Side-chain swaps in a minibinder against a Longin domain protein

The target is the FUZ/MON1/HPS1 first Longin domain-containing protein from a Bacteroidota bacterium.

Target sequence: MIKILEDLWIMKDSLVVFKKVSNEKINDQLFGGFMSAIESISRTLDKSGISNLQIGDKKFYFIKRENFMFIGNSIKIVKEKDILQELNLIANKFFSLYPIEKFENWNGDISLLTDFENYIKETLDPSFGKLKSSIW

Starting binder sequence: SDELRRELLRLLRKIKREFERLLRQVENSPDANSPENRRIIRILKEMIRAVEEAMAELENDDTDPEAVIQELLDRLGAIFFQENANQ

The predicted pose of the binder on its target:
């Protein structure tokens, strides 16, 4: 079994609306502000777009769809192509469960997104090998 | 060049304002003095200082904008993840 993702965040604008992470002590608002700033800086430097960033010993990958950002990190041996494909699959499933029209008058209530954790756990759980490891 | 430098300065000014807004939100909360919020306040203050110093370097025409920004990204990462190294 090959691990694809260690952690996953989904953000709308700068608000973390879903996370499945090993480090629960990271503050969501701080993370949202930090990652939005990093992505904006990276995009200004490389107008073709940047899909990853190395920070310390961790590498973060992200895609942007509809005003959402899907962010993951991985173990070092996983190829970027595989990680970006996994993030795109997650994004596809996310919008199949929560069509973009659902967010047109959305008040920010993330409790409407609770079913997504079950999907991640049951369908994409091999992608979260670190999460399985941290259970034991 | 000068266009990239101006673009980056505008962007960094916006980022600084966002970090300052978050800082004020935490400082004005009822729990501002909790250990967790004191840590968040420290991290935000350090990130704001890092952005301010990068802006000052960008205003110097002798600096390389890409090098200044790469150093800023490294500092922001060190501040954010080193302070969360416990998990």
């Amino acid at each position: 079994m090959i691990k694809i993702l260690e952690d996953l965040w989904i953000m709308k604008d700068s608000l973390v609306v879903f996370k499945k992470v090993s480090n629960e002590k990271i503050n969501d608002q701080l993370f949202g502000g930090f990652m939005s700033a990093i992505e904006s800086i990276s995009r200004t430097l490389d107008k073709s777009g940047i899909s990853n960033l190395q920070i310390g010993d961790k590498k973060f990958y992200f895609i942007k769809r509809e005003n959402f950002m899907f962010i993951g990190n991985s173990i070092k041996i996983v190829k970027e192509k595989d990680i970006l494909q996994e993030l795109n699959l997650i994004a596809n499933k996310f919008f199949s469960l929560y069509p973009i029209e659902k967010f047109e008058n959305w008040n920010g209530d993330i409790s409407l997104l609770t079913d997504f954790e079950n999907y991640i756990k049951e369908t994409l759980d091999p992608s979260f090998g670190k999460l399985k490891s941290s259970i034991w | 060049s000068d266009e990239l430098r101006r673009e980056l300065l505008r962007l960094l000014r916006k980022i600084k304002r966002e970090f300052e807004r978050l800082l004020r939100q935490v400082e004005n909360s009822p729990d501002a003095n909790s250990p967790e919020n004191r840590r968040i306040i420290r991290i935000l203050k350090e990130m704001i200082r890092a952005v301010e110093e990068a802006m000052a370097e960008l205003e110097n025409d002798d600096t390389d904008p890409e090098a200044v920004i790469q150093e800023l990204l490294d500092r922001l990462g060190a501040i954010f993840f080193q302070e969360n190294a416990n998990q």

Every structure and binding outcome described here is computed rather than measured.

Round 1 makes the swaps M55→I in the binder's second helix and E71→A in its third, where neither original residue keeps steady contact with the target. With both in place, the binder is predicted to bind as before. The new side chains also stay clear of the target, which probably explains why little changes. The starting design remains the current lead.

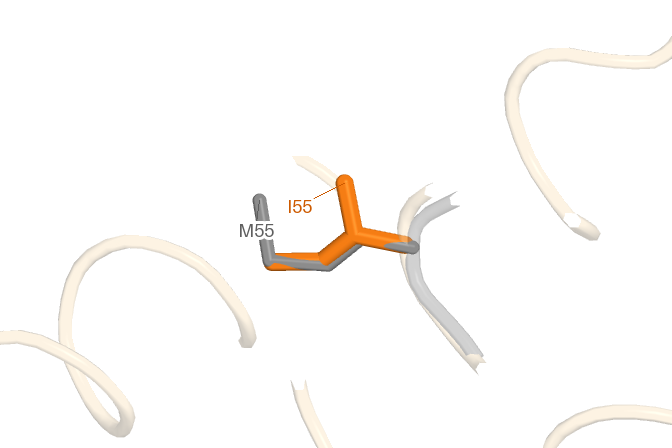
M55→I, with the old side chain gray and the new one orange; target residues, blue in other close-ups, are too distant to be drawn. The close-ups each come from a single predicted structure, whose polar contacts are dashed; the text goes by what most predictions agree on, which may be fewer bonds.

Round 2 tries I69→Y and F80→V in helix 3. I69 grazes the target's I41 and L45, while F80 rests on a hydrophobic patch formed by target I26, L30, F31 and F34. This variant is predicted to bind worse and is dropped. It cannot be placed reliably on the target, so its contacts are unknown. Valine may underfill the patch, or tyrosine may crowd its surroundings.

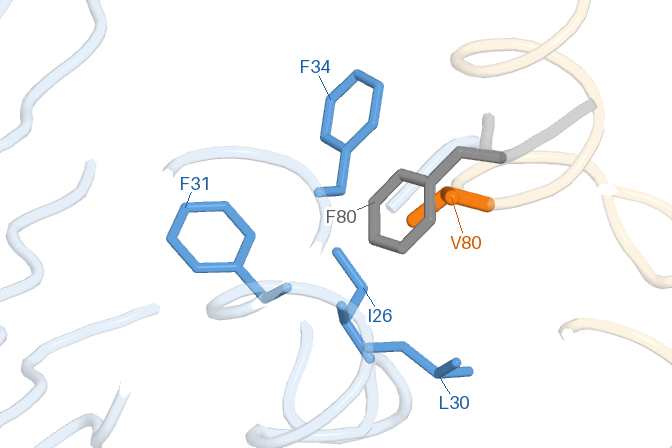
F80→V beside target I26, L30, F31 and F34.

Round 3 combines F19→T, L72→I and F80→M. F19, in helix 1, brushes target G33, F34 and A37, L72 has no lasting contact, and F80 covers the hydrophobic patch. When these swaps are introduced, the predicted complex is far weaker, and the lead stands. Again the binding arrangement is uncertain. Removing two aromatic rings could be costly, but no single swap can be blamed.

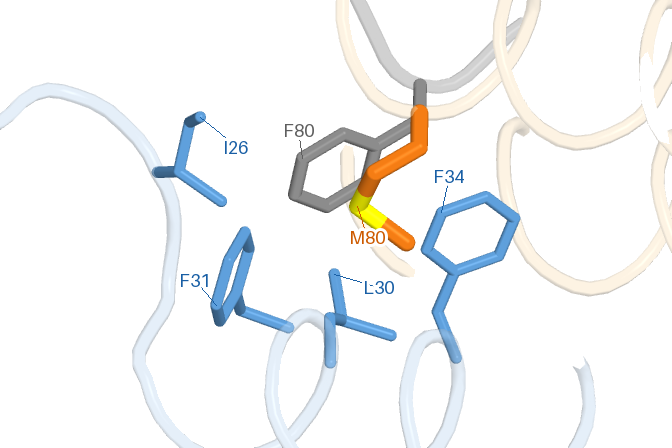
F80→M beside target I26, L30, F31 and F34.

Round 4 brings L11→V and R21→Q to helix 1 and E66→R to helix 3. L11 lies against target S40 and I41, R21 is away from the interface, and E66 only just reaches target L45. The binder is now expected to bind more readily, and this design becomes the current lead. V11 meets target S40 and T44, and Q21 makes no steady contact. R66 leans on target L45 and hydrogen-bonds to its backbone. Arginine can donate such a bond where glutamate cannot, a plausible contribution, although the swaps are not tested separately.

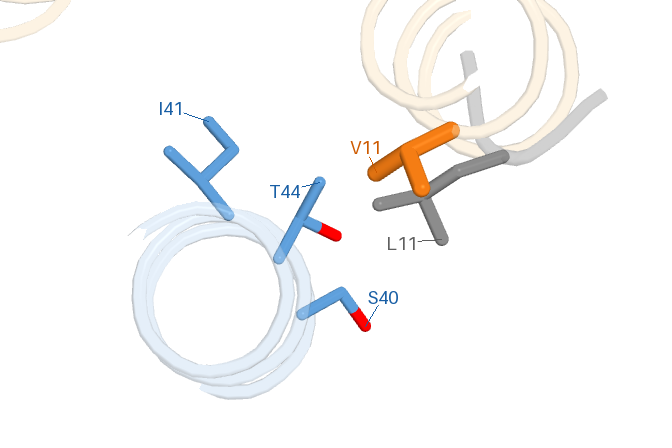
L11→V with target S40, I41 and T44.

Round 5 tests L73→I and F80→L in helix 3. In the current lead, L73 touches target L53, and F80 occupies its usual patch. The variant is predicted to bind better, and both swaps are carried forward. I73 reaches target I38 and I41 as well as L53, while L80 keeps the ring's partners. Binder F81 picks up target F31, and binder N84 loses a backbone hydrogen bond to target N23. Isoleucine's branching may fit the nonpolar face of the target helix more closely.

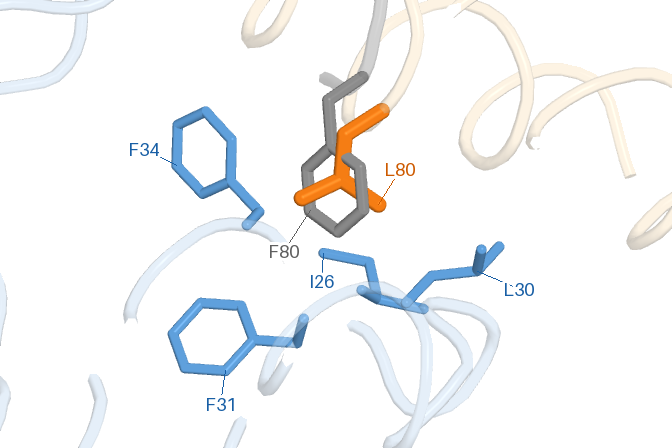
F80→L among target I26, L30, F31 and F34.

Round 6 makes L80→F, F81→Y and N84→Y at the end of helix 3. L80 sits on the hydrophobic patch, F81 contacts target I26, F31, I55 and F60, and N84 skims target K25. With these swaps the modelled complex is tighter, and it becomes the current lead. F80 lies on target L30, F31, F34 and I55, Y81 on I55 and G56, and Y84 on I26, K58 and F60. Elsewhere, binder Q25 hydrogen-bonds to target Q29, and binder M47 meets target L30 and F34. Together the rings appear to extend the buried surface along the target's strands.

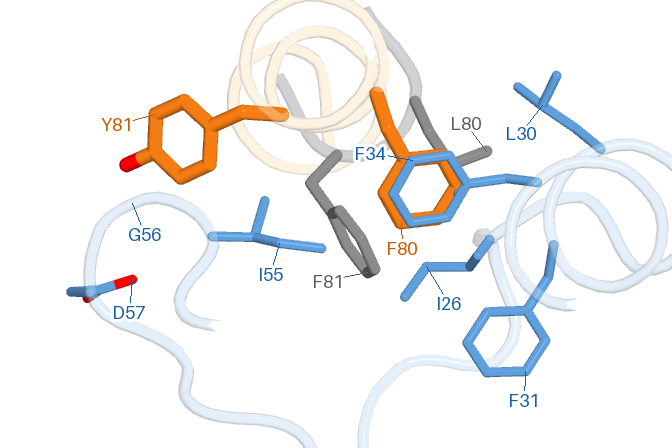
L80→F and F81→Y with target I26, L30, F31, F34, I55, G56 and D57.

Round 7 pairs I15→V with E83→M. I15, in helix 1, contacts target A37 and I41. E83, in helix 3, lies along target I26 and L30 and hydrogen-bonds to the backbone of N27. The binder is predicted to bind as before, so the lead is unchanged. Both new residues keep the nonpolar contacts, but methionine gives up the hydrogen bond, suggesting that this bond is dispensable.

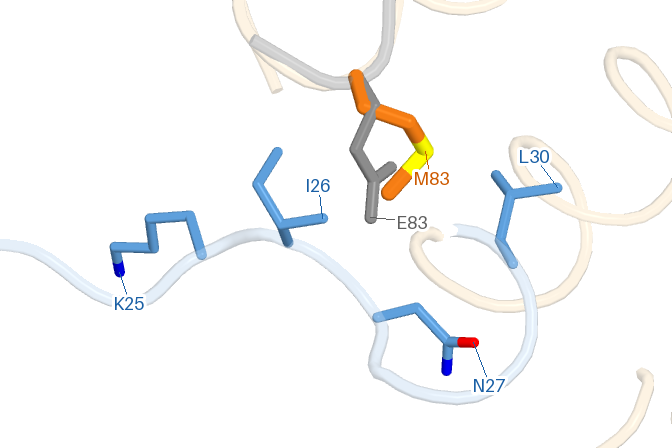
E83→M near target K25, I26, N27 and L30.

Round 8 tries E7→R in helix 1 and L44→S in helix 2, replacing residues that touch target T44 and L30 respectively. The variant is predicted to bind about as well and is not adopted. Both contacts become faint, but binder L22 and I40 now reach target L30, which may make up for the lost leucine.

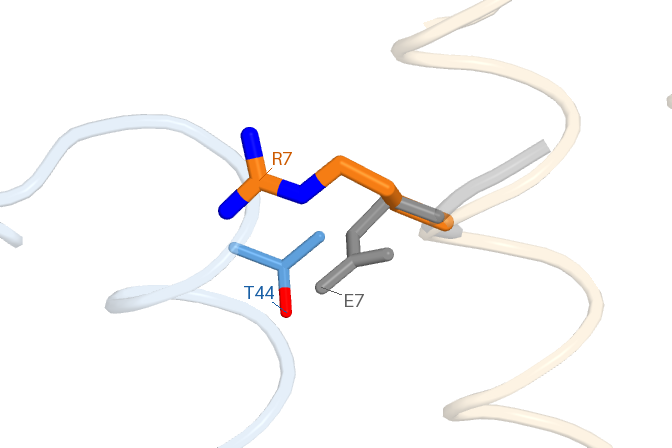
E7→R next to target T44.

Round 9 introduces E36→L, I69→V and Y84→F. E36, in helix 2, grazes target K25, I69 contacts target L45, and Y84 covers target I26, K58 and F60. The computed complex is about as tight, and the lead stays. L36 has no steady partner, V69 touches target I41 and L45, and F84 retains the tyrosine's contacts. The ring at 84 therefore seems to matter more than its hydroxyl.

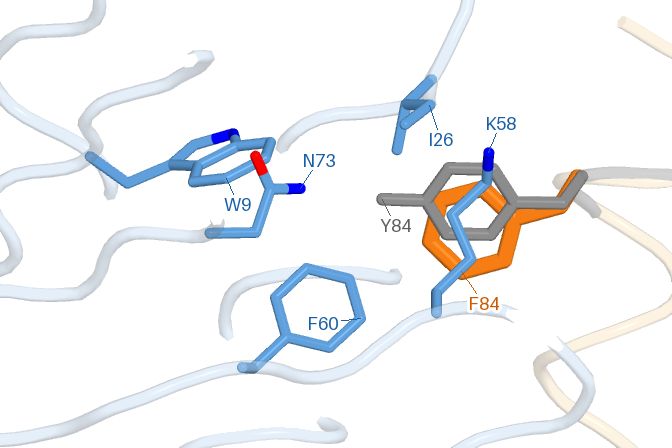
Y84→F with target W9, I26, K58, F60 and N73.

Round 10 makes L12→F and Q25→K in helix 1, where L12 touches target I41 and Q25 hydrogen-bonds to target Q29. The binder is expected to bind much as before, and neither swap is kept. F12 still meets target I41, while K25 only brushes target Q29. Position 12 apparently has room for a ring, and the lost bond seems to count for little.

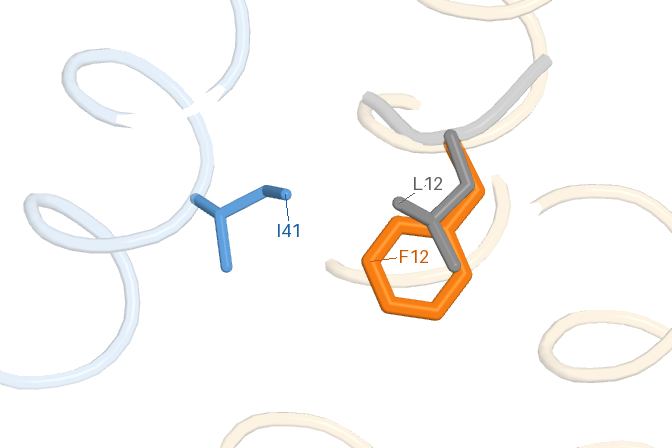
L12→F against target I41.

Round 11 combines F19→R, E36→D and R66→V. F19 lies over target G33, E36 skims target K25, and R66 bonds to the backbone of target L45. The variant is predicted to bind worse and is set aside. R19 makes only glancing contact with target Q29 and G33, D36 has no steady contact, and V66 cannot supply the hydrogen bond. Glycine leaves a flat spot on a helix that probably suits a ring better than a charged group, though the change at 66 may share the cost.

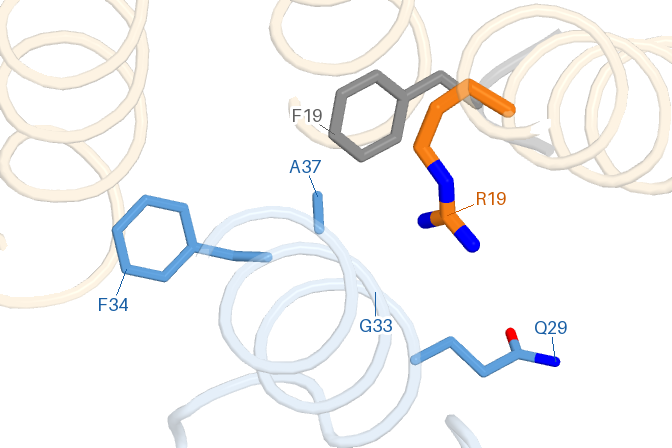
F19→R near target Q29, G33, F34 and A37.

Round 12 tests L8→K and L22→E in helix 1. L8 contacts target T44 and L45, and L22 contacts target Q29. When both charges are introduced, predicted binding is essentially no different, and the lead holds. K8 lies along target T44 and hydrogen-bonds to its backbone, while E22 stays on target Q29 and bonds to the backbone of L30. These positions are probably exposed enough to trade nonpolar contact for polar bonds.

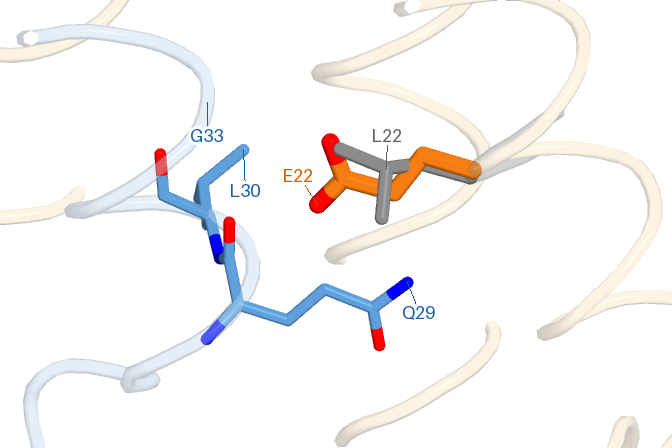
L22→E with target Q29, L30 and G33.

Round 13 tries L8→Y and F80→W. L8 rests on target T44 and L45, and F80 on target L30, F31, F34 and I55. The binder is now predicted to bind less readily, so both are discarded. Y8 touches target T44 and bonds to its backbone, and W80 adds target I26 to the existing partners, so these contacts do not explain the decline. The larger rings may displace helix 1, since binder E7, F19 and Q25 all lose interactions.

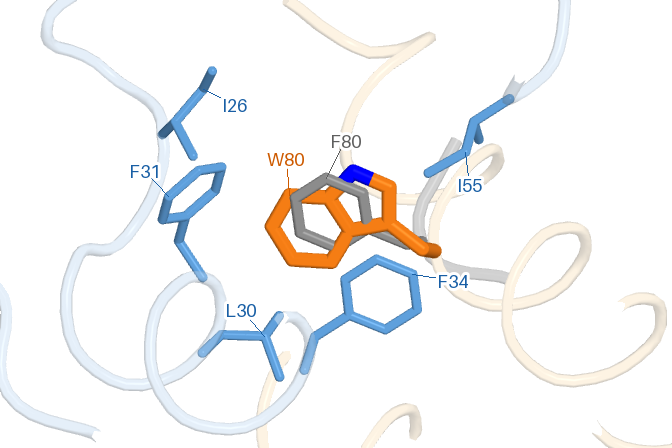
F80→W among target I26, L30, F31, F34 and I55.

Round 14 makes L4→I, G77→I and E83→I. L4 touches target T44, G77 lies just within reach of target F34 and I55, and E83 engages target I26, N27 and L30. The variant is predicted to bind about as well, leaving the lead in place. I4 loses steady contact, I77 reaches target L53, and I83 keeps only target L30. The gains and losses may cancel.

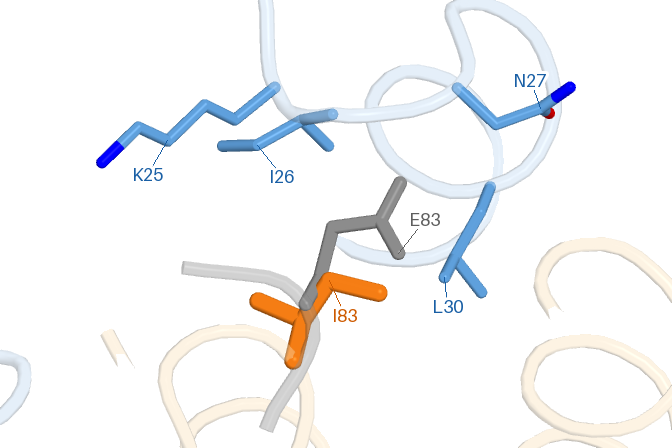
E83→I near target K25, I26, N27 and L30.

Round 15 pairs A56→T, at a helix 2 position away from the target, with E83→Q, at the position facing target I26, N27 and L30. With these swaps the modelled complex is about as tight, and the lead is retained. T56 stays off the interface. Q83 reproduces the glutamate's contacts, including the backbone hydrogen bond, so a negative charge seems unnecessary here.

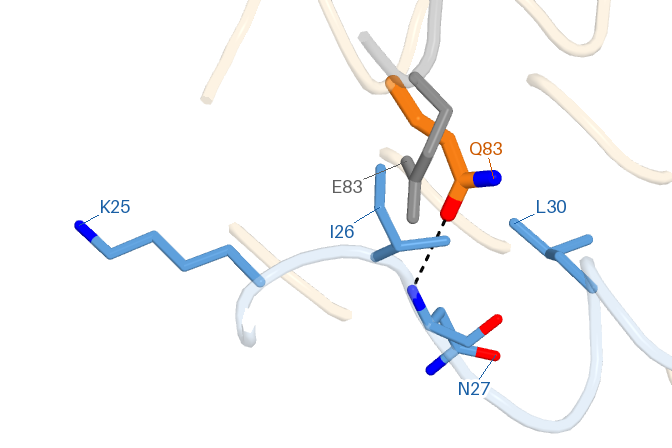
E83→Q near target K25, I26, N27 and L30.

Round 16 introduces I40→V, I69→T and I73→L. I40, in helix 2, touches target N27, I69 touches target L45, and I73 touches target I38 and I41. The binder is predicted to bind as before, and the lead stays. Each replacement keeps the same partners, probably because the sizes are similar. Leucine's return at 73 without evident cost cautions against crediting round 5 to isoleucine alone.

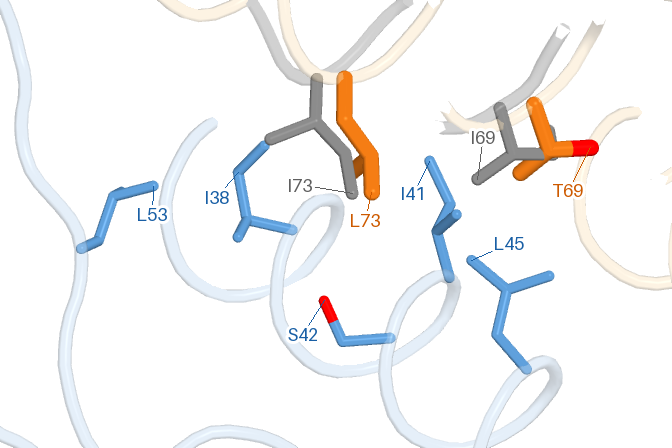
I73→L and I69→T with target I38, I41, S42, L45 and L53.

Round 17 tests F19→T and L44→Y, replacing residues that rest on target G33 and L30 respectively. The variant is predicted to bind far worse and is dropped. Y44 still meets target L30, but binder M47 and F80 lose touch with it, and T19 has no steady contact. F19→T also features in the large decline of round 3, which points to the missing ring, although crowding by tyrosine cannot be excluded.

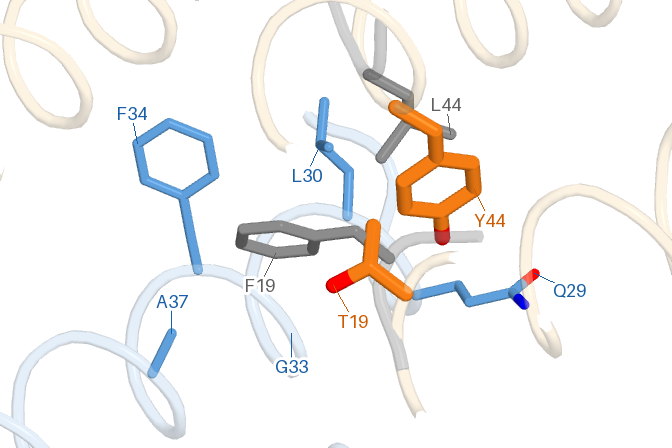
L44→Y and F19→T with target Q29, L30, G33, F34 and A37.

Round 18 makes F80→V and E83→R. F80 spans target L30, F31, F34 and I55, and E83 lies by target I26, N27 and L30. When the pair is introduced, the predicted complex is weaker, and the lead stands. V80 reaches only target F34, and R83 has no lasting contact. As suspected in round 2, valine looks too small for this patch, and arginine may add to the loss.

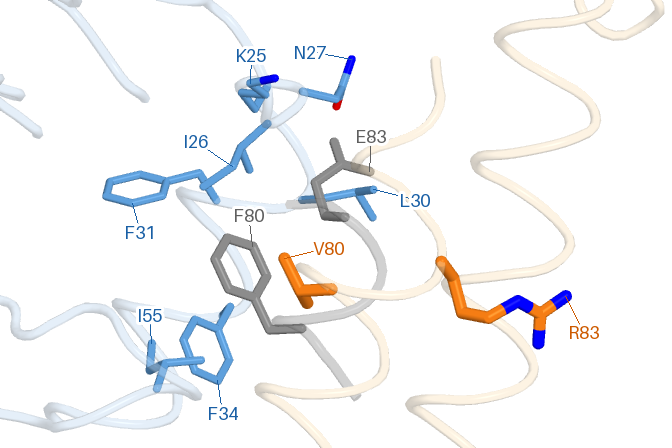
F80→V and E83→R with target K25, I26, N27, L30, F31, F34 and I55.

Round 19 tries E7→D and L22→H, whose original residues contact target T44 and Q29 respectively. The binder is expected to bind as before, and neither swap is kept. The shorter D7 scarcely reaches target T44, while H22 hydrogen-bonds to target Q29 and lies against both it and L30. Binder M47 and F80 give up some contact, which may offset any benefit.

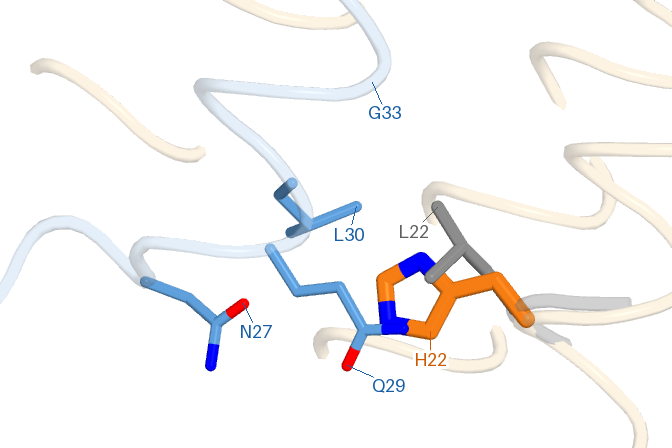
L22→H with target N27, Q29, L30 and G33.

The best design overall is the lead from round 6, which is predicted to bind far better than the start and has a confidently modelled interface. It carries L11→V, R21→Q, E66→R, L73→I, F81→Y and N84→Y, with phenylalanine restored at 80.

Final binder sequence: SDELRRELLRVLRKIKREFEQLLRQVENSPDANSPENRRIIRILKEMIRAVEEAMAELENDDTDPRAVIQELIDRLGAIFYQEYANQ

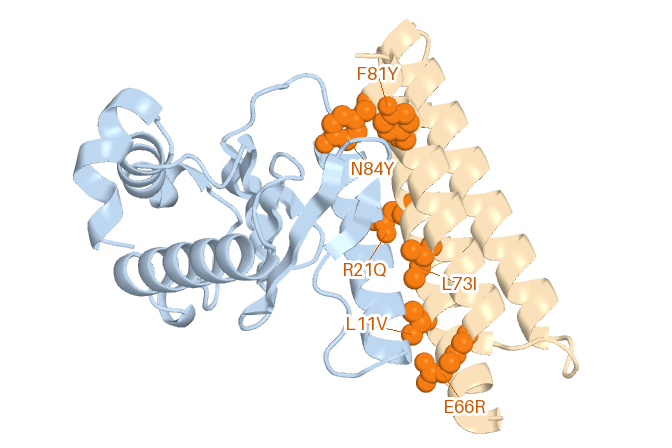
The whole final complex, with the target pale blue, the binder pale orange and the side chains that differ from the start as orange spheres.

The predictions favor a binder that covers the target's helical surface from L30 to L45 with mostly hydrophobic side chains and continues onto the strand residues I55, K58 and F60. Binder position 80, facing target L30, F31 and F34, does best with phenylalanine or leucine. Phenylalanine is favored at 19, over target G33, and aromatic rings at 81 and 84, toward the strands. Nonpolar residues at binder 12, 15, 73 and 76 cover target F34, A37, I38 and I41, and arginine at 66 offers a hydrogen bond to the backbone of target L45.

The predictions disfavor designs with threonine or arginine at binder 19, or with valine, tryptophan or possibly methionine at 80. Binder positions 7, 22, 25 and 83 accept varied side chains, and extra hydrogen bonds from 8 or 22 bring no clear predicted gain. Because every round changes several residues, each single-position preference is an inference.